Nanobody substitutions against a Bacteroidota anti-sigma factor antagonist

The target is an anti-sigma factor antagonist from Bacteroidota, possibly a single domain of the full protein. Its site combines a largely hydrophobic helical surface with neighboring loops, which present a phenylalanine among polar and charged side chains. The binder is a 122-residue nanobody.

Target sequence: MVLSFEGSLDTGTASFAEAEINKHINAHSKVIFNLDQTKFVSSAGLRVFLATAKKMLGLGGSLKICNANEVVTEILDMSGFSSIMDVQPDLDAAMAAFA

Starting nanobody: DVQLVESGGGLVQAGGSLRLSCAASGFTFDDYIEYWGRQAPGKGREWVSGIIQDIDFTAYASSVKGRFTISRDNAKNTLYLQMNNLKPEDTALYYCARLDGDPERPSVRRYWGQGTQVTVSS

Computed backbone of the complex, before any changes:
Amino acid sequence: MVLSFEGSLDTGTASFAEAEINKHINAHSKVIFNLDQTKFVSSAGLRVFLATAKKMLGLGGSLKICNANEVVTEILDMSGFSSIMDVQPDLDAAMAAFA
Amino acid sequence: DVQLVESGGGLVQAGGSLRLSCAASGFTFDDYIEYWGRQAPGKGREWVSGIIQDIDFTAYASSVKGRFTISRDNAKNTLYLQMNNLKPEDTALYYCARLDGDPERPSVRRYWGQGTQVTVSS
Repeated sequence: MVLSFEGSLDTGTASFAEAEINKHINAHSKVIFNLDQTKFVSSAGLRVFLATAKKMLGLGGSLKICNANEVVTEILDMSGFSSIMDVQPDLDAAMAAFA
Repeated sequence: DVQLVESGGGLVQAGGSLRLSCAASGFTFDDYIEYWGRQAPGKGREWVSGIIQDIDFTAYASSVKGRFTISRDNAKNTLYLQMNNLKPEDTALYYCARLDGDPERPSVRRYWGQGTQVTVSS
């Protein structure tokens, strides 16, 4: 299952994004966050990613992230978040990693 | 005026401890990322530790994990790095950094302090 985020994932959008994510995750879900339309991720956005990853771990599922632009990649790296998340360069790589 | 000011560096013997502080002022955005970096003489910048504000998430470079602790005092708008069991290879200029998001721009603003020198003698 692939979920896409357009624009910014920040304080103004985080609650809506989290609600939409929660509609789609189930036991043993395999989820990819495709960030190819995502311009920015704030600390509030990283909270959503972390909360989703923790929930999916508890449900026996897994979460992968792909297609982060240069700005979002820097945010993931400098926060240290990329050390705990499976970040892939593109959608094909993320899908292959589930195979 | 935005400002990041580091303090707490100095000369310390191997095995010793230091606590670095980074006071932030003048920032107006709530959506930001904070971290510590360091630069040893003749070397590039090395990420040391990051923290995500208002949640229980911290991360560390493998070379400092278990010895360094990042924390934040939100009331003082101050970021800390507690450094224990210091080694000569920890000798570097330590700087705090902040990435601010601006929802009206496609990029982040990057801010660095001038740094505080930590020197660990063997």

Nothing here is measured in a lab: the structures are predicted, and each effect is called from the model's assessment of the interface. Numbering runs sequentially along each chain and follows no antibody scheme.

In the starting model, the nanobody's CDR1 hydrogen-bonds to target Thr11 and Ser42 and rests against Ser43, Met78 and Ser79. CDR2 covers target Ser43, Leu46, Arg47, Gly80, Phe81 and Ile84, while framework Trp47 meets target Met78 and Gly80. CDR3 lies over target Phe40, Val71, Glu74, Ile75 and Met78. Each candidate is one nanobody substitution made on the current lead, initially this design.

1. With the current lead as the baseline, Y32A in CDR1 leaves predicted affinity about level. Tyr32 only grazes target Ser43, and alanine does the same, so the aromatic ring appears to contribute little to the interface. The substitution is not kept.

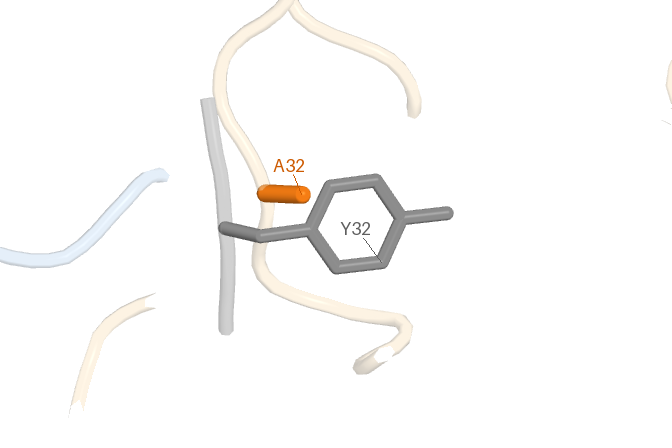
Y32A, with no target residue near enough to draw; close-ups show the old side chain in gray, the new one in orange and target residues in blue. The close-ups each come from a single predicted structure, whose polar contacts are dashed; some don't hold up in repeat predictions, and the text doesn't count them.

2. D54Y in CDR2 is predicted to make little difference to binding. Asp54 lies at the edge of contact with target Arg47, whereas the larger tyrosine rests against target Ser43 and Ala44. The added contact brings no evident benefit, and the current lead keeps aspartate.

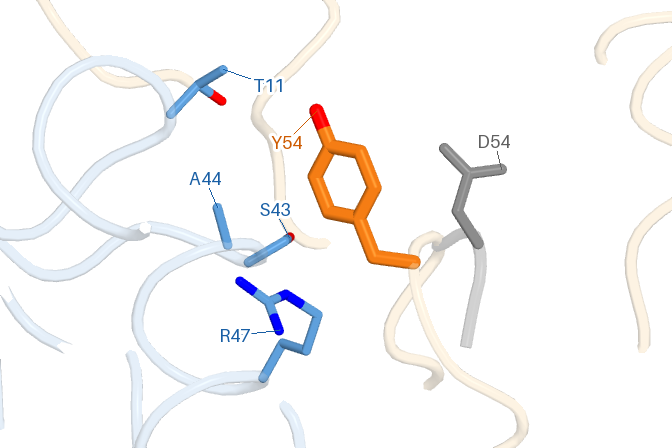
D54Y with target Thr11, Ser43, Ala44 and Arg47.

3. If F57D is introduced in CDR2, the computed verdict for binding is a large impairment. Phe57 sits against target Gly80, Phe81 and Ile84. With aspartate, the model cannot place the nanobody reliably, so the new contacts are unknown. A short, charged side chain is probably a poor replacement for a ring on this hydrophobic patch, since burying a carboxylate without a partner is costly. Phe57 stays.

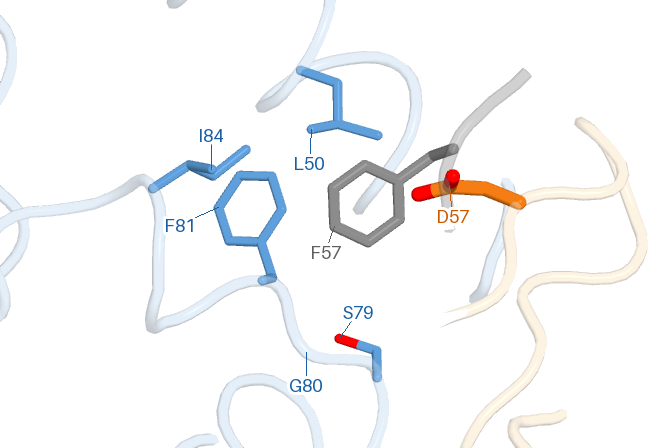
F57D with target Leu50, Ser79, Gly80, Phe81 and Ile84.

4. The predicted affinity for G101K, in CDR3, shows no real departure from the current lead. Gly101 scarcely reaches target Phe40. Lysine lies along that ring, hydrogen-bonds to target Ser8 and forms a salt bridge with target Asp10. These polar links may only repay the cost of displacing water and ordering a flexible side chain. The candidate is set aside.

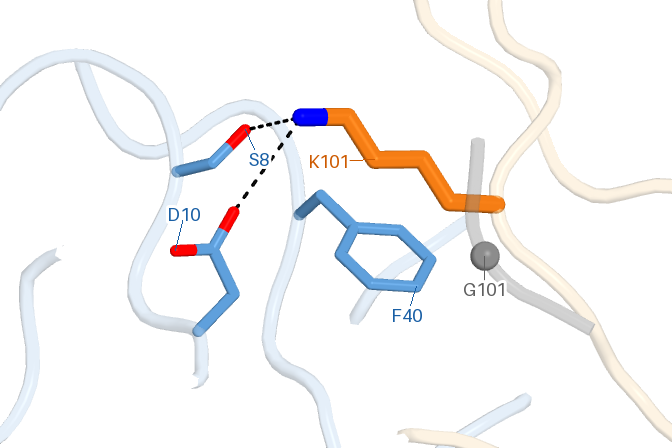
G101K with target Ser8, Asp10 and Phe40.

5. Relative to the current lead, I55L in CDR2 keeps modelled affinity near baseline. Leucine retains isoleucine's contact with target Arg47 and adds target Leu50, while nanobody Ile52 loses its contact with target Ser43. The two isomers seem to trade one small patch of packing for another, and Ile55 remains.

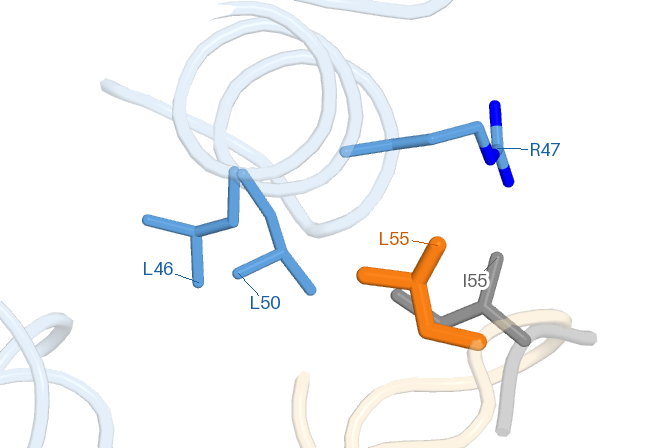
I55L with target Leu46, Arg47 and Leu50.

6. Q53M in CDR2 is expected to leave binding much as it is. Neither glutamine nor methionine makes a consistent contact with the target, so the added hydrophobicity presumably has nothing to act on. The current lead is unchanged.

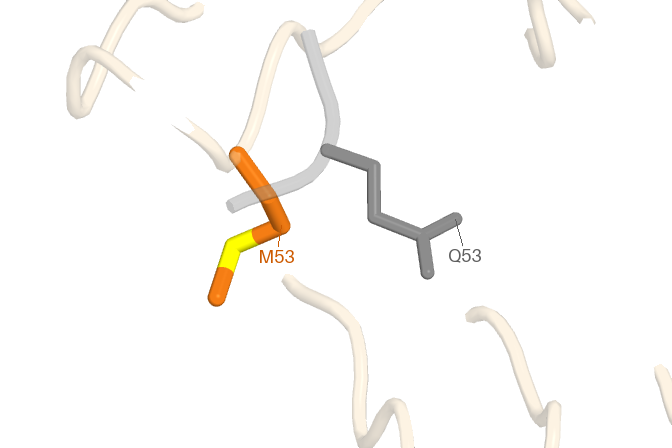
Q53M, with no target residue near enough to draw.

7. With Y35L introduced in CDR1, the predicted verdict for binding is impairment. Tyr35 leans on target Met78, and the leucine candidate yields no dependable model of the complex. Leucine is also hydrophobic, but its shorter, branched shape may not reach or fit the methionine as the ring does. The substitution is dropped.

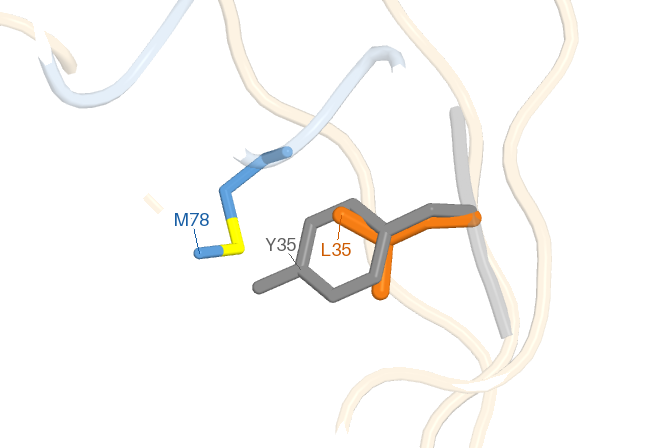
Y35L with target Met78, the variant laid onto the earlier design's pose.

8. The affinity call for P106E, in CDR3, is a predicted improvement over the current lead. Pro106 only brushes target Lys39 and Val71, while glutamate settles against target Lys39 and Phe40. Its longer reach probably helps, and a negative charge may suit the nearby lysine, although no salt bridge appears. Elsewhere, nanobody Asp31 moves its hydrogen bonds from target Thr11 to Ser43, nanobody Ile55 gains target Leu46, and nanobody Ile33 loses target Ser43, so the benefit may not be purely local. This candidate becomes the current lead.

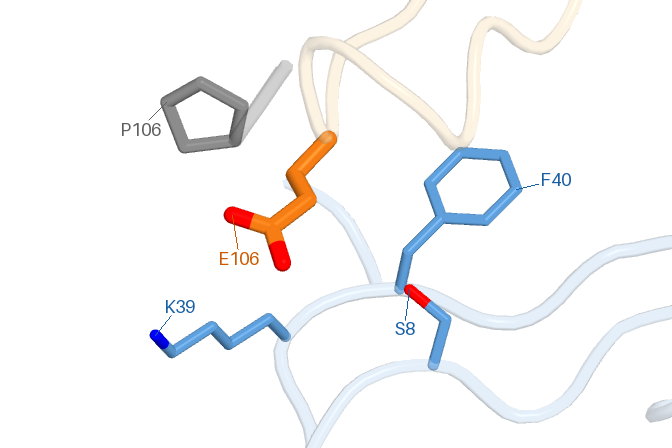
P106E with target Ser8, Lys39 and Phe40.

9. Against the current lead, which now carries Glu106, P103S in CDR3 raises predicted affinity. Serine preserves proline's contact with target Phe40 and adds a hydrogen bond to target Asp10, and nanobody Ile55 picks up target Ser43. Unlike proline, serine can donate hydrogen bonds and leaves the backbone free to adjust, and either property could help the loop fit. P103S is carried forward with P106E.

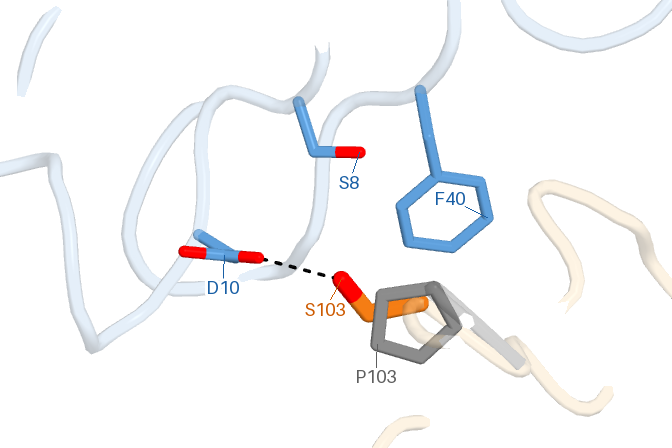
P103S with target Ser8, Asp10 and Phe40.

10. D31Q in CDR1 makes no appreciable difference to predicted binding. Asp31 touches target Ser42 and hydrogen-bonds to both the backbone and side chain of target Ser43. Glutamine holds no persistent contact, and the nanobody also loses the packing of its Ile55 with target Leu46 and its Leu99 with target Ile75. The contacts do not explain why these losses cost so little. Asp31 is retained.

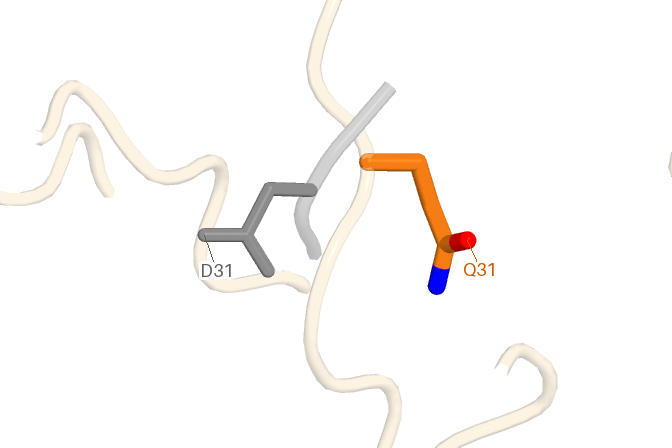
D31Q, the old binder laid onto the new pose, with no target residue near enough to draw.

11. If I33M is introduced in CDR1, the modelled verdict for binding is severe impairment. Ile33 nestles against target Ile75 and Ser79, but methionine contacts target Ser42, Ser43 and Leu46 instead. Nanobody Ile55 gives up target Ser43 and Leu46 for Leu50, and nanobody Asp31 swaps its bond to the backbone of target Ser43 for one to Thr11. The longer side chain seems to vacate a well-fitted spot and intrude on a neighbor's. Ile33 stays.

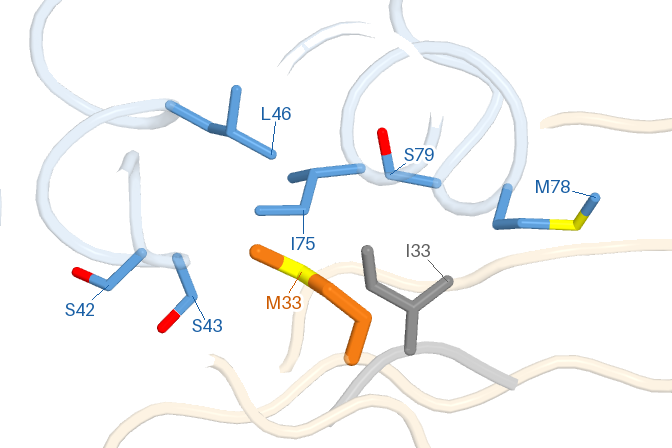
I33M with target Ser42, Ser43, Leu46, Ile75, Met78 and Ser79.

12. For G101L in CDR3, computed affinity improves on the current lead. Where glycine hardly meets target Phe40, leucine fits against target Phe40, Ser42 and Ile75, and nanobody Val108 also gains contact with that ring. Nanobody Asp31 loses its packing with target Ser42, and nanobody Ser103 loses its hydrogen bond to target Asp10. Filling the space between two hydrophobic side chains apparently outweighs these losses. G101L joins P103S and P106E in the current lead.

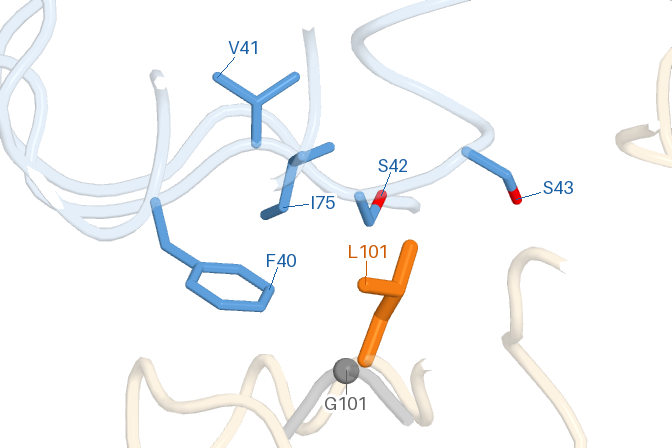
G101L with target Phe40, Val41, Ser42, Ser43 and Ile75.

13. Taking the current lead as the baseline, D31E in CDR1 holds predicted affinity about steady. Glutamate keeps aspartate's hydrogen bonds to target Ser43 and adds others to target Ser42 and the backbone of Ala44. Nanobody Leu101 gains target Ser43, while nanobody Val108 loses target Phe40. Together with D31Q, this suggests that hydrogen bonds here have little net value, perhaps because water serves about as well. The substitution is not kept.

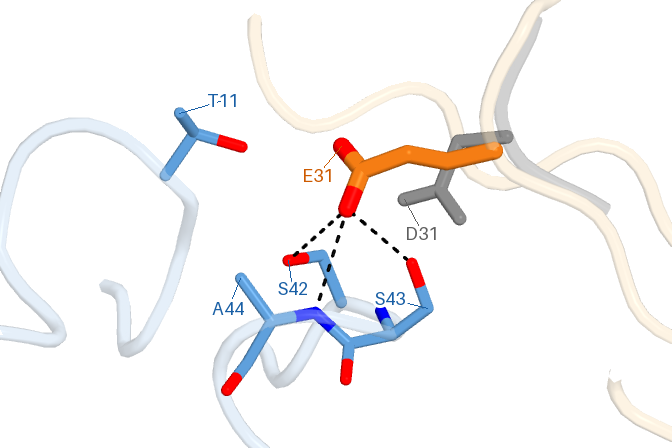
D31E with target Thr11, Ser42, Ser43 and Ala44.

14. Y35M in CDR1 is predicted to have little effect on binding. Methionine takes over tyrosine's contact with target Met78, although nanobody Trp47 no longer rests against that residue. An aromatic ring therefore seems unnecessary. A flexible, unbranched chain may fit where leucine does not, though Y35L is modelled on an earlier lead and the comparison is indirect. Tyr35 remains.

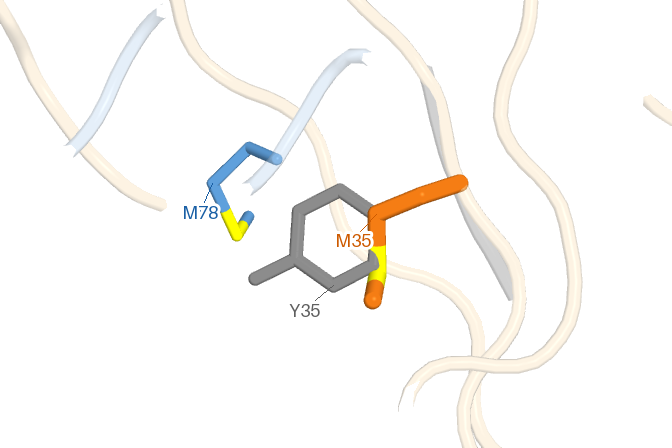
Y35M with target Met78.

15. With L101K introduced in CDR3, the verdict is a large predicted loss of binding. Lysine keeps target Phe40 but leaves Ser42 and Ile75, again hydrogen-bonding to target Ser8 and forming a salt bridge with Asp10. Nanobody Asp31 gains contacts with target Thr11 and Ser42, but nanobody Ile55, Ser103 and Glu106 lose theirs with target Leu46, Phe40 and Ser8, respectively. Since lysine is also no better than glycine in candidate 4, the likely cause is the loss of leucine's hydrophobic fit, perhaps compounded by disturbed neighbors. Leu101 stays.

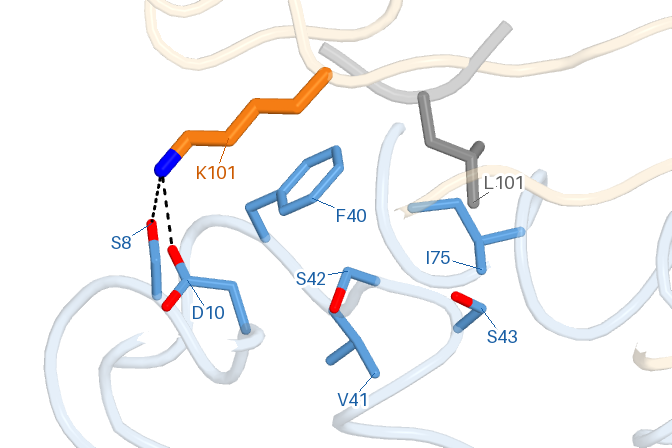
L101K with target Ser8, Asp10, Phe40, Val41, Ser42, Ser43 and Ile75.

16. F57I in CDR2 is expected to impair binding. In the current lead, Phe57 spans target Leu50, Gly80, Phe81 and Ile84, whereas isoleucine retains only Leu50. Read alongside the larger decline with aspartate, this suggests that the patch needs both a hydrophobic side chain and the breadth of a ring. The candidate is dropped.

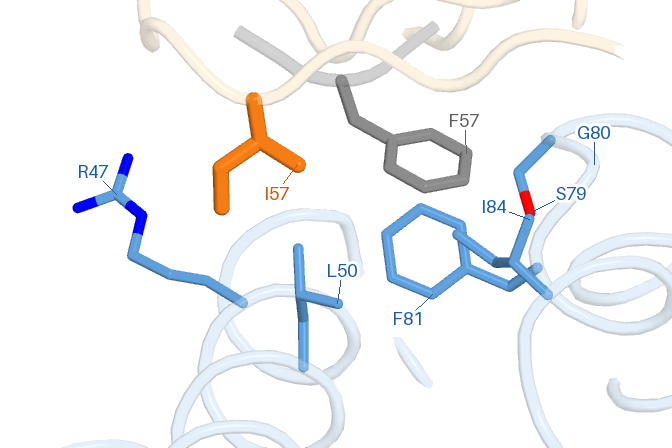
F57I with target Arg47, Leu50, Ser79, Gly80, Phe81 and Ile84.

17. The modelled affinity for E106G, in CDR3, is about the same as the current lead's. Glu106 hydrogen-bonds to target Ser8 and lies against Lys39 and Phe40, while glycine merely skims target Phe40 and Val71. The contacts alone do not account for this. The earlier gain from P106E may owe more to removing proline than to adding glutamate, or the later CDR3 substitutions may make this side chain dispensable. Glu106 is retained.

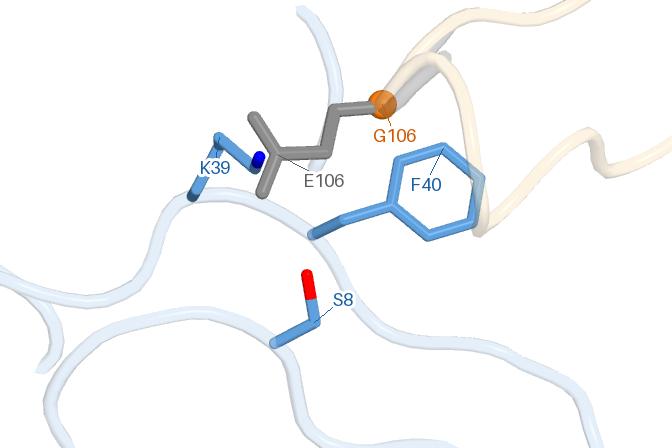
E106G with target Ser8, Lys39 and Phe40.

The best design overall carries G101L, P103S and P106E, all in CDR3. Its predicted binding is far better than the starting nanobody's, and the modelled interface is of moderate confidence.

Final nanobody: DVQLVESGGGLVQAGGSLRLSCAASGFTFDDYIEYWGRQAPGKGREWVSGIIQDIDFTAYASSVKGRFTISRDNAKNTLYLQMNNLKPEDTALYYCARLDLDSERESVRRYWGQGTQVTVSS

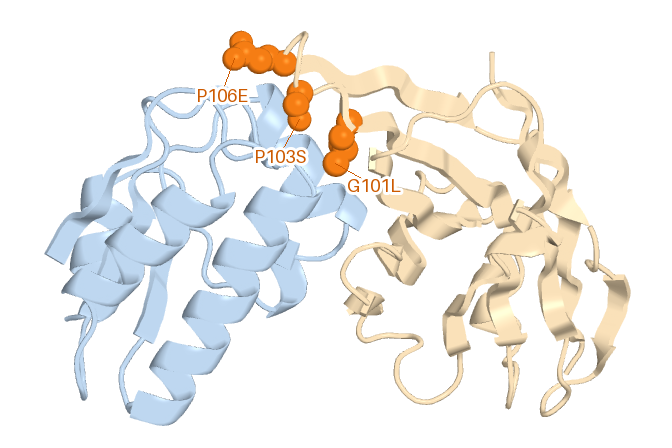
The whole final complex, with the target in pale blue, the nanobody in pale orange and the side chains changed by G101L, P103S and P106E as orange spheres.

The predictions favor a binder that covers this target's hydrophobic surface with side chains of matching shape. They prefer an aromatic ring at nanobody position 57, across target Leu50, Gly80, Phe81 and Ile84, and a compact isoleucine at 33, against target Ile75 and Ser79. Leucine suits position 101, between target Phe40 and Ile75, and either tyrosine or methionine serves at 35, beside target Met78. Nanobody Trp47 on target Met78 and the salt bridge from nanobody Arg110 to target Glu74 appear in both the starting and final models, but their importance is untested.

Near target Phe40, the predictions favor replacing the CDR3 prolines, with serine at 103 and glutamate at 106, where glycine does about as well in the final design. The substitutions tried at nanobody positions 31, 32, 53, 54 and 55 change little. The choices to avoid are aspartate or isoleucine at 57, methionine at 33, leucine at 35, and trading leucine's packing at 101 for lysine's salt bridge.